Engineer: The target is a stress responsive A/B barrel domain from Bauldia. The site pairs helices with a short loop, and it mixes acidic side chains with small greasy patches, a proline and a histidine. An antibody has to bury the greasy parts without stranding charge or polar groups. Here are the sequences, with residues numbered sequentially along each chain.

Target: MHTHTVFFWLKDDVDESGSEAFWKGLDLLTREPHVRDRRIGKPAATSRDVVDSTYACAIVLRFDDLSDHDAYQVSDEHQAFLDACLGMISRVQVYDVAETD

Starting heavy and light chains: VH: QVQLLESGAVLARPGTSVKISCKASGFNIIFYVFHWVKQRPGQGLEWIGGNLPILGLKMYDPKFQGRVTITADTSTSTVFMELSSLRSEDTAVYYCARSYAGSLGYWGQGTLVTVSS VL: DIQMTQSPSSLSASVGDRVTITCKASQDIYDRLSWYQQKPEKAPKSLIYYADFLQDGVPSRFSGSGSGTDYTLTISSLQPEDFATYYCLQSLDLPRTFGGGTKVEIK

Modelled complex:
């Protein structure tokens, strides 16, 4: 099992309609057929020092294996997301987790 | 205008290597998936592999794994495919292509590689 | 690997005929299928993407249909310039795989 976690920061000039377009872009992206489970959200209302709440959106995606993850990364859905949404992104942070079991 | 210009035809000896270039214009290559496609004389199309430069991701058909290397140089807006240990069955036209709207929407003109025995 | 079975391998037809070409995938490909036209000594040209969307600049006599494992390219009224070989491509899984091609000859 491969877990792909991504945090997105948006550019300062992205307004409410841009935010809605970005959210729609993530919804379409994460419906790619190799995605077994998807979580999409925004920062939870927590405030401990170790909590980074500065991102705008997060996704957590689960794949059967790395091969399925790679197929997702080069999918039409992923390219469409880049075409539509990349211009709104100021920063991306990714954590890829291979299950130890 | 999006354009892909491949390097010129190559005449090569068996056991050597060839490196084909695909120079892109009209877009930033880092953000797009590139593909390489082989076509032997009178035969169909065969996918070799591809890459997505922003992720450093490279993909190969297992039939070509170990003999093909795909690279990108963003400073020159060029994608490369190197095929090593050339054999007579490697005689073919090699196309580069870029994804667009769910297909291989942009194609290079093709590079003829002839492997003489 | 997903195998793509394209049929027929060749056909002959007259100008004005309706032509159909099929591709069958070895598993569901979720409409991740595109169609290409290739004329002799030229690079392929994209016609149809995502099973049924017409690429920019492609004449409306070309159409795509199908879902699941079964996909069809239709030329509603064959023209002399449609003499070519046609290929399908699945873009769901790696490796990408083409159909074997269909050569269309004009009588």
């Amino acid at each position: 099992m491969h877990t792909h976690t991504v945090f997105f920061w948006l550019k300062d000039d992205v307004d409410e309609s841009g935010s809605e377009a970005f959210w729609k872009g993530l919804d379409l992206l994460t419906r790619e057929p190799h995605v077994r489970d998807r979580r999409i959200g925004k920062p939870a209302a927590t405030s401990r020092d170790v909590v980074d709440s500065t991102y705008a959106c997060a996704i957590v995606l689960r794949f059967d294996d790395l091969s399925d993850h790679d197929a997702y990364q080069v999918s039409d859905e992923h390219q469409a997301f880049l075409d539509a949404c990349l211009g709104m992104i100021s920063r991306v942070q990714v954590y890829d987790v291979a299950e130890t079991d | 205008q999006v354009q892909l210009l491949e390097s010129g035809a190559v005449l090569a000896r068996p056991g050597t290597s060839v490196k084909i270039s695909c120079k892109a214009s009209g877009f930033n290559i880092i953000f797009y998936v590139f593909h390489w496609v082989k076509q032997r004389p009178g035969q169909g199309l065969e996918w070799i592999g591809g890459n997505l430069p922003i992720l450093g991701l490279k993909m190969y058909d297992p039939k070509f794994q170990g003999r093909v290397t795909i690279t990108a140089d963003t400073s020159t807006s060029t994608v490369f495919m190197e095929l090593s240990s050339l054999r007579s069955e490697d005689t073919a036209v090699y196309y580069c292509a870029r994804s667009y709207a769910g297909s291989l929407g942009y194609w290079g003109q093709g590079t003829l590689v002839t492997v003489s025995s | 690997d997903i195998q793509m079975t394209q049929s027929p391998s060749s056909l002959s037809a007259s100008v004005g005929d309706r032509v159909t070409i099929t591709c069958k995938a070895s598993q569901d490909i979720y409409d991740r299928l595109s169609w290409y036209q290739q004329k002799p000594e030229k690079a392929p040209k994209s016609l149809i993407y995502y099973a049924d969307f017409l690429q920019d600049g492609v004449p409306s006599r070309f159409s795509g249909s199908g879902s699941g494992t079964d996909y069809t390219l239709t030329i509603s009224s064959l023209q002399p310039e449609d003499f070519a070989t046609y290929y399908c491509l699945q873009s769901l899984d790696l490796p990408r795989t083409f159909g074997g091609g269909t050569k269309v000859e004009i009588k």

Analyst: One caution applies throughout: both the structures and the effects discussed here are computed at the binding interface, not measured. Whether any of these antibodies really binds is unknown.

Engineer: Take a double mutant first. Heavy Leu55, in CDR-H2, packs against target Gln73, and light Arg96, in CDR-L3, hydrogen-bonds to the backbone of target Val74. If heavy Leu55 to Tyr and light Arg96 to Glu were made together, would you call the result a stronger or weaker binder?

Analyst: Weaker, by a wide margin in the prediction, so the parent sequence stays as it is. Neither new side chain is placed with confidence. Glu96 puts negative charge near an acidic surface, which may hurt, but the pair can't be separated from this mutant alone.

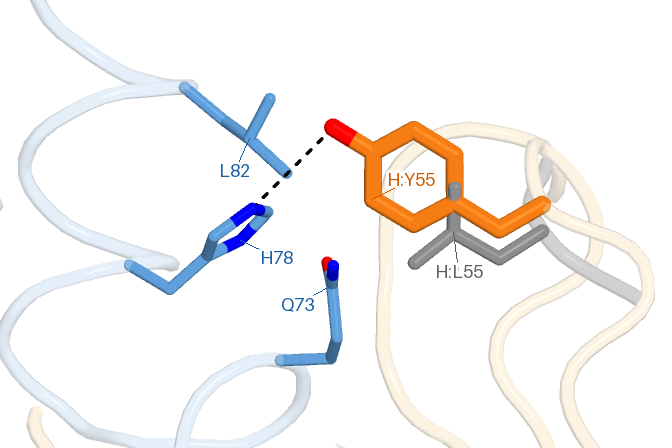
Heavy Leu55 to Tyr near target Gln73, His78 and Leu82, with the old side chain gray, the new one orange and the target blue. Here and below, any dashes link polar atoms that lie close in one sampled model; the text counts only contacts that most of the models share.

Engineer: Heavy Leu52, also in CDR-H2, only grazes target Gln73 and His78. Would heavy Leu52 to Ile be a gain or a loss for binding to the target?

Analyst: A loss, according to the model, and the parent is kept. The position of Ile52 is uncertain, so there are no new contacts to read. Leu and Ile are equally greasy and equal in size, so the likely issue is the shape of the side chain.

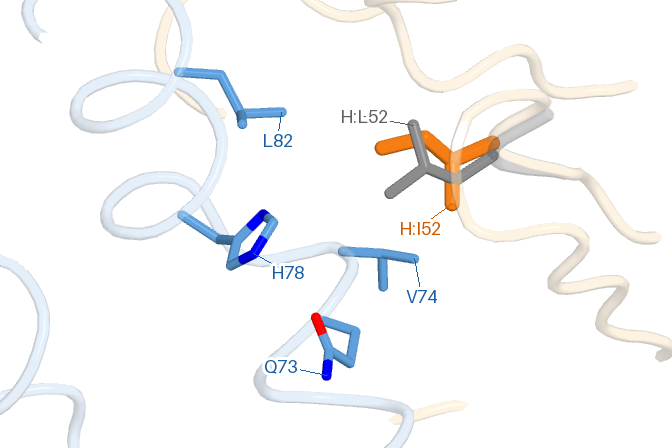
Heavy Leu52 to Ile, with target Gln73, Val74, His78 and Leu82.

Engineer: Light Leu92, in CDR-L3, packs against target Pro33 and His34 in the loop. Could I trouble you to assess whether light Leu92 to Phe turns this binder into a better or a worse binder?

Analyst: A better binder, as predicted, and Phe92 becomes part of the parent sequence. It packs against the same two residues, Pro33 and His34. The larger aromatic ring probably offers them a better surface than Leu did.

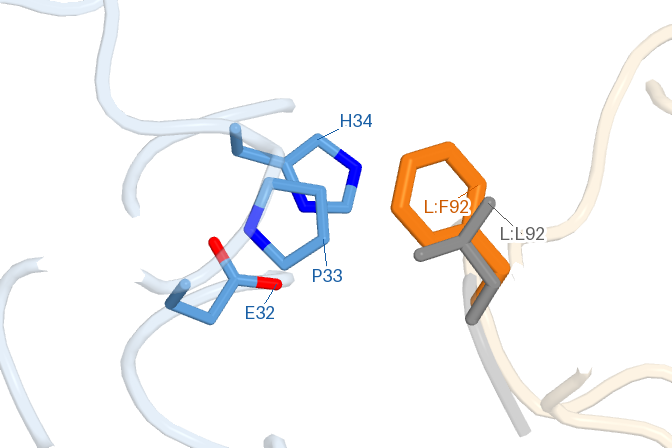
Light Leu92 to Phe, with target Glu32, Pro33 and His34.

Engineer: Now the new parent, with light Phe92. Heavy Val33, in CDR-H1, packs against target Val74. Does heavy Val33 to Gly leave binding intact?

Analyst: No, it is expected to impair binding severely, and the substitution is dropped. The model gives no reliable placement for this stretch. Gly has no side chain to offer Val74, so losing that greasy contact is the probable cause.

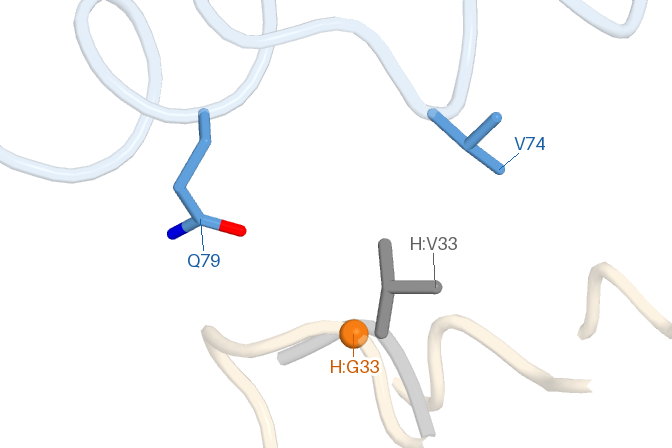
Heavy Val33 to Gly, with target Val74 and Gln79.

Engineer: Two CDR-L3 substitutions come together next. Light Phe92 packs against target Pro33 and His34, and light Leu94 against target Asp70, Ala71 and Val74. Could light Phe92 to Met with light Leu94 to Tyr weaken the interaction with the target?

Analyst: Yes, it likely weakens it, and heavily. The parent keeps Phe92 and Leu94. Neither replacement settles into a trustworthy position. Met gives up the aromatic ring and Tyr brings bulk and a polar group, but the prediction doesn't say which matters more.

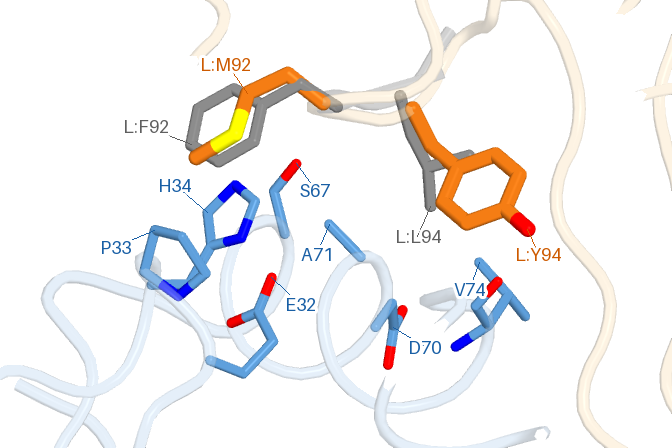
Light Phe92 to Met and light Leu94 to Tyr, laid onto the earlier design's pose, with target Glu32, Pro33, His34, Ser67, Asp70, Ala71 and Val74.

Engineer: Heavy Leu57, in CDR-H2, packs against target Asp70, an acidic residue. Rate heavy Leu57 to Lys: helps, hurts, or neutral?

Analyst: Hurts, and by a large predicted margin, so Leu57 remains. Yet on paper the contacts improve: Lys57 still packs against Asp70, forms a salt bridge with it and hydrogen-bonds to Gln73. Perhaps those polar gains don't repay the loss of a purely greasy side chain.

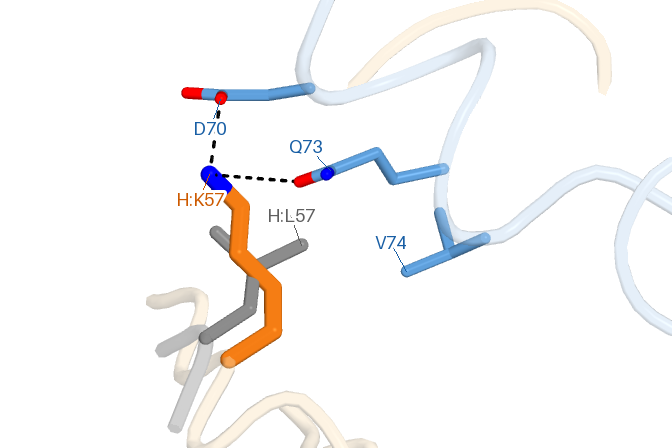
Heavy Leu57 to Lys, with target Asp70, Gln73 and Val74.

Engineer: Heavy Ile54, in CDR-H2, packs against target Leu86. If heavy Ile54 to Tyr were made, would you call the result a stronger or weaker binder?

Analyst: Weaker, the model suggests, and the parent is unchanged. Tyr54 reaches both Leu82 and Leu86, and light Tyr50 gains a hydrogen bond to target Asp76. The contacts listed don't explain the loss; the extra bulk or the polar hydroxyl may be poorly tolerated.

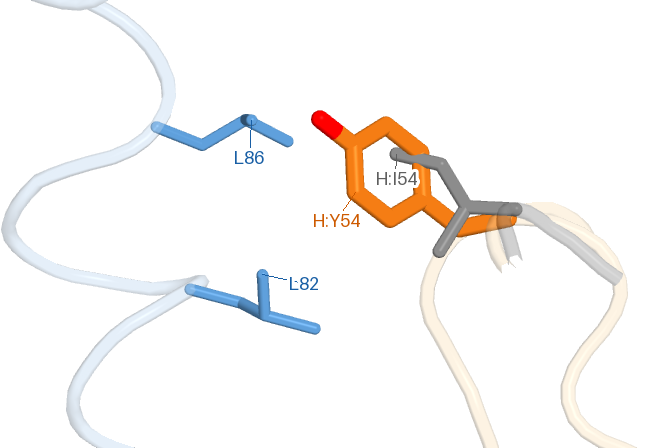
Heavy Ile54 to Tyr, with target Leu82 and Leu86.

Engineer: Another pair. Heavy Tyr32, in CDR-H1, packs against target Gln79, and light Tyr30, in CDR-L1, against target Pro33. Would heavy Tyr32 to Asn plus light Tyr30 to Gly be a gain or a loss for binding to the target?

Analyst: A loss, by prediction, and both tyrosines stay. Asn32 only brushes Gln79, and Gly30 has no steady contact. Light Arg32 stops packing against Pro33, and light Arg96 loses its bond to the Val74 backbone, while the backbone of light Phe92 gains one to His34. Less aromatic surface is a plausible reason, though the two substitutions can't be told apart.

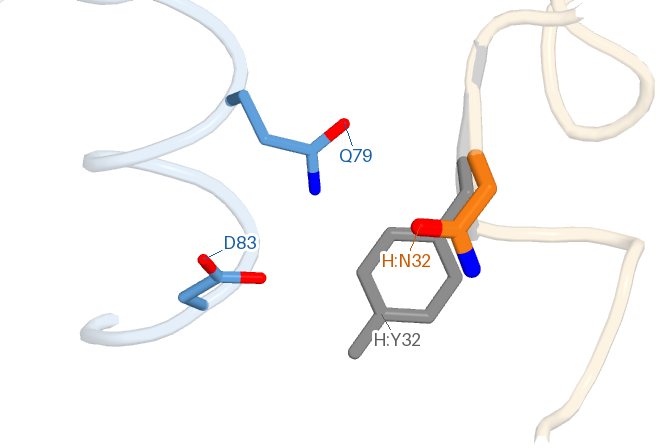
Heavy Tyr32 to Asn, with target Gln79 and Asp83.

Engineer: Back to heavy Leu52, which lightly touches target Gln73 and His78. Could I trouble you to assess whether heavy Leu52 to Val turns this binder into a better or a worse binder?

Analyst: A worse binder, and far worse in the prediction; Leu52 is retained. Val52 isn't confidently positioned. Val is smaller than Leu and, like Ile, branches close to the backbone, so the position seems to depend on Leu's particular shape.

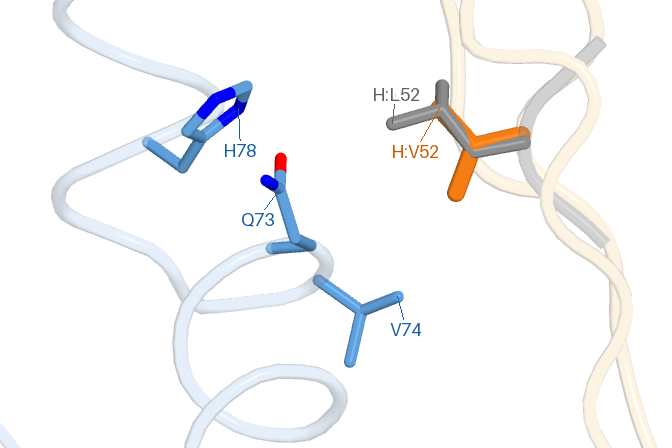
Heavy Leu52 to Val, with target Gln73, Val74 and His78.

Engineer: Heavy Gly102, in CDR-H3, hydrogen-bonds through its backbone to target Asp76. Does heavy Gly102 to Asn leave binding intact?

Analyst: No, it impairs predicted binding, and Gly102 is kept. The backbone bond to Asp76 survives, but its surroundings shift. Heavy Leu55 now packs against His78 and light Arg32 pairs with Asp76, while heavy Tyr32 leaves Gln79, Arg32 leaves Pro33 and light Leu94 leaves Val74. The added side chain may be what disturbs that packing.

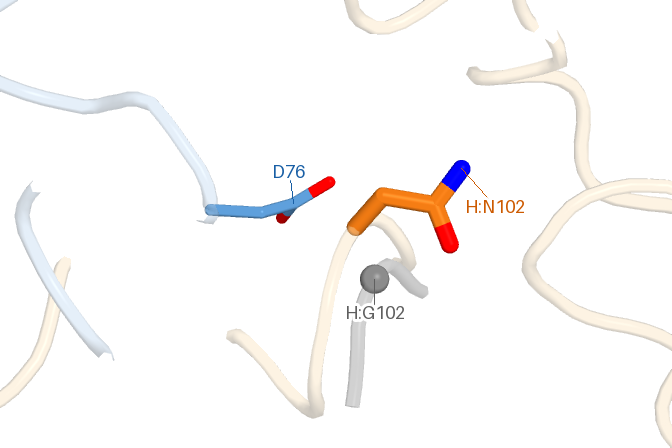
Heavy Gly102 to Asn, with target Asp76.

Engineer: Heavy Leu55 returns, this time alone; it still packs against target Gln73. Could heavy Leu55 to Tyr weaken the interaction with the target?

Analyst: Yes, it likely weakens it, and strongly, so Leu55 stays. Tyr55 again lacks a dependable position. This mutant shows that the substitution is harmful by itself in the model, probably because Tyr is bulkier and more polar. What Glu96 added in the earlier pair remains open.

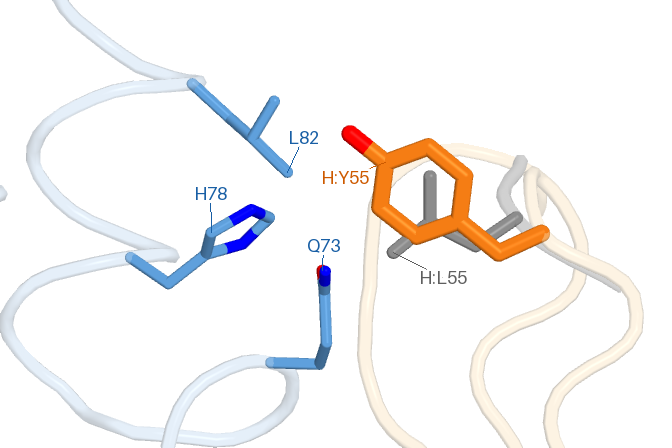
Heavy Leu55 to Tyr in the parent carrying light Phe92, with target Gln73, His78 and Leu82.

Engineer: And heavy Ile54 once more, which packs against target Leu86. Rate heavy Ile54 to Asn: helps, hurts, or neutral?

Analyst: Hurts, with a large predicted drop; the parent keeps Ile54. Asn54 makes no lasting contact with the target. A polar side chain is a poor partner for greasy Leu86, which is the likely reason.

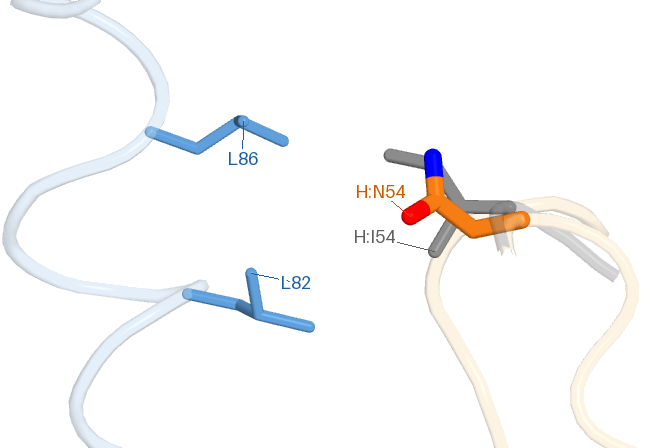
Heavy Ile54 to Asn, with target Leu82 and Leu86.

Engineer: Heavy Leu57 packs against target Asp70. If heavy Leu57 to Thr were made, would you call the result a stronger or weaker binder?

Analyst: Weaker, and markedly so in the computed ranking, which leaves Leu57 in place. Thr57 hydrogen-bonds to Gln73 but no longer packs against Asp70. As with Lys, a new polar contact doesn't seem to make up for Leu's greasy bulk.

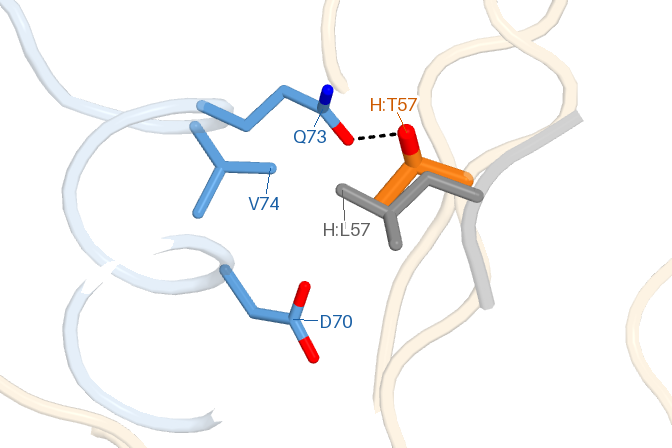
Heavy Leu57 to Thr, with target Asp70, Gln73 and Val74.

Engineer: Heavy Ala101, in CDR-H3, has no steady contact with the target. Would heavy Ala101 to Lys be a gain or a loss for binding to the target?

Analyst: A gain, the prediction says, and Lys101 joins the parent sequence. It makes no steady contact either, so the contacts don't explain the result. Its positive charge may suit this acidic surface from a distance, but that is only a guess.

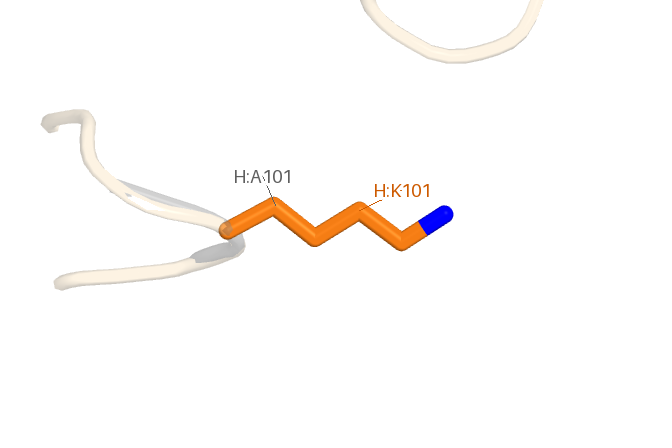
Heavy Ala101 to Lys, with no target residue close enough to be drawn.

Engineer: With Lys101 in the parent, consider another pair. Heavy Asn28, in CDR-H1, doesn't steadily touch the target. Light Asp93, in CDR-L3, hydrogen-bonds to target His34 but sits close to target Asp68. Could I trouble you to assess whether heavy Asn28 to Asp with light Asp93 to Asn turns this binder into a better or a worse binder?

Analyst: A better binder, by prediction, and both substitutions are carried forward. Asn93 keeps the bond to His34, Asp28 still makes no steady contact, and the backbone bond from heavy Gly102 to Asp76 appears. Removing a negative charge near Asp68 is a sensible reason, but the two substitutions were never separated.

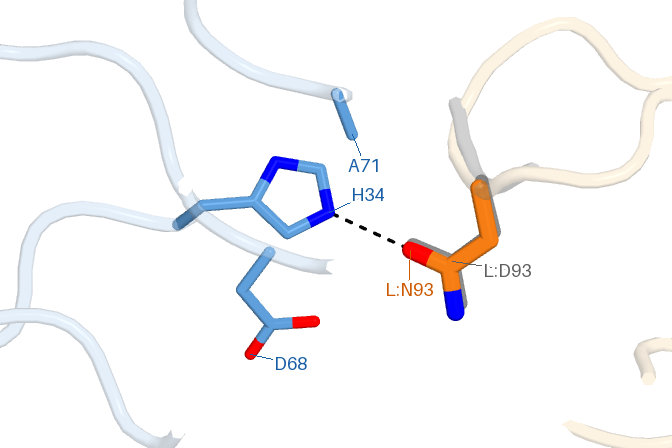
Light Asp93 to Asn, with target His34, Asp68 and Ala71.

Engineer: Heavy Tyr100, in CDR-H3, has no steady contact with the target. Does heavy Tyr100 to Gly leave binding intact?

Analyst: Yes, essentially untouched in the model, and the parent keeps Tyr100. Gly100 just grazes Asp76. Since Tyr100 wasn't engaging the target, there was little contact to lose.

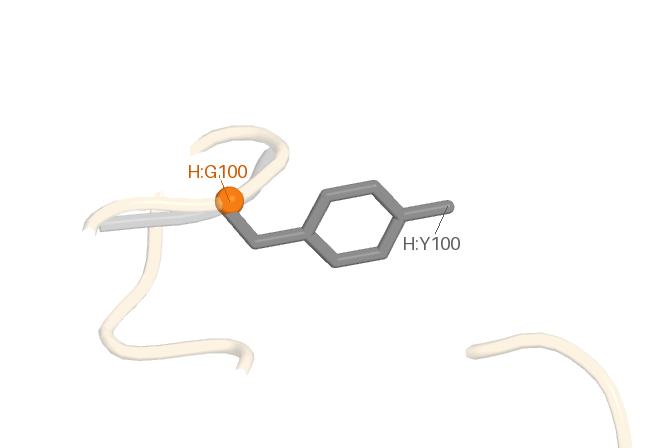
Heavy Tyr100 to Gly, with no target residue close enough to be drawn.

Engineer: Heavy Leu57 now packs against both target Asp70 and Gln73. Could heavy Leu57 to Phe weaken the interaction with the target?

Analyst: Yes, it likely weakens it, so Leu57 stays. Phe57 packs against Asp70 and Val74 instead, and the backbone bond from heavy Gly102 to Asp76 disappears. Phe is greasy too, so its larger size is the likelier problem.

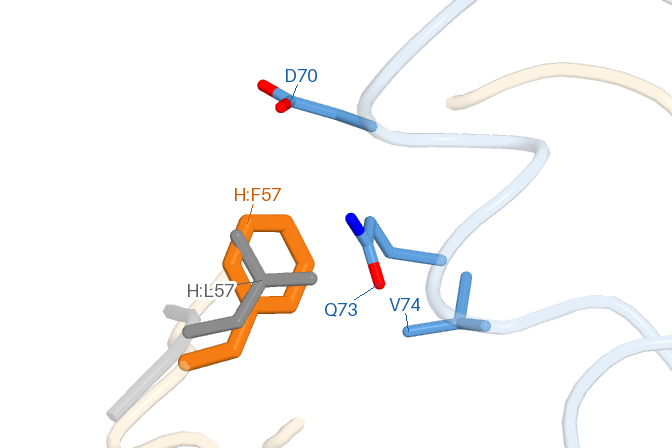
Heavy Leu57 to Phe, with target Asp70, Gln73 and Val74.

Engineer: Light Phe92 packs against target Pro33 and His34. Rate light Phe92 to Leu: helps, hurts, or neutral?

Analyst: Hurts, in the prediction, and Phe92 is kept. Leu92 touches the same two residues, and light Arg96 even regains its bond to the Val74 backbone. The contact list doesn't account for the loss, but it agrees with the earlier gain from Leu to Phe: an aromatic ring seems to suit this spot.

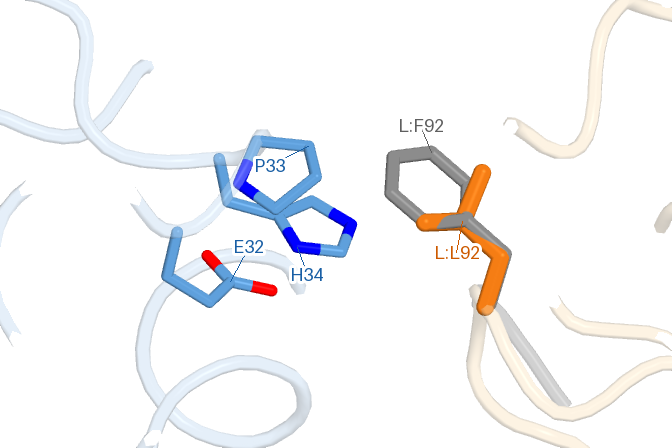
Light Phe92 to Leu, with target Glu32, Pro33 and His34.

Engineer: Which sequence stands as the best overall, then?

Analyst: The parent carrying heavy Asn28 to Asp, heavy Ala101 to Lys, light Leu92 to Phe and light Asp93 to Asn. It is predicted to be far better than the start, with a confidently modelled interface.

Final heavy and light chains: VH: QVQLLESGAVLARPGTSVKISCKASGFDIIFYVFHWVKQRPGQGLEWIGGNLPILGLKMYDPKFQGRVTITADTSTSTVFMELSSLRSEDTAVYYCARSYKGSLGYWGQGTLVTVSS VL: DIQMTQSPSSLSASVGDRVTITCKASQDIYDRLSWYQQKPEKAPKSLIYYADFLQDGVPSRFSGSGSGTDYTLTISSLQPEDFATYYCLQSFNLPRTFGGGTKVEIK

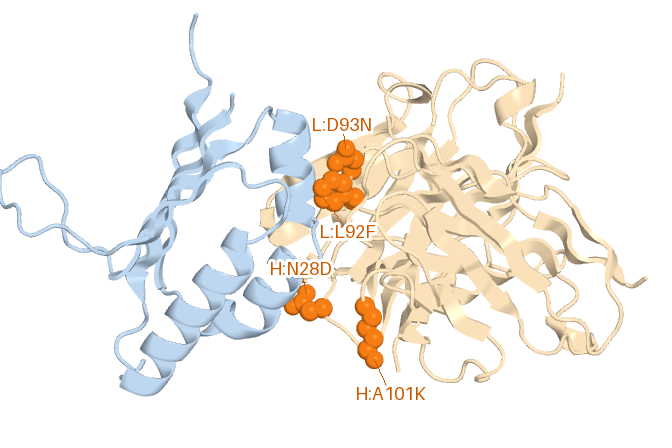
The whole final complex, target pale blue and binder pale orange, with the side chains that differ from the start as orange spheres.

Engineer: So what does this target want from a binder?

Analyst: The predictions favor a greasy heavy-chain face of closely fitted side chains. Heavy Leu55 and Leu57 should stay Leu: Tyr fails at 55, and Lys, Thr and Phe all fail at 57. Heavy Ile54 suits Leu86 better than Tyr or Asn does, heavy Val33 needs its side chain against Val74, and heavy Leu52 tolerates neither Ile nor Val despite its light contact. Heavy Gly102 is best left without a side chain.

On the light chain, position 92 favors Phe against Pro33 and His34. At 93, a neutral Asn that still bonds to His34 looks preferable to Asp, though that change was only tested alongside heavy Asn28 to Asp. Keeping light Leu94, light Arg96, light Tyr30 and heavy Tyr32 is prudent, but they were only changed in pairs, so their separate worth is unsettled. Heavy Lys101 is favored for reasons the contacts don't show, and heavy Tyr100 looks free to vary.

What to avoid is swapping a well-packed greasy residue for a polar or bulkier one just to gain a hydrogen bond or salt bridge. At heavy 57, even a salt bridge to Asp70 doesn't rescue the predicted binding.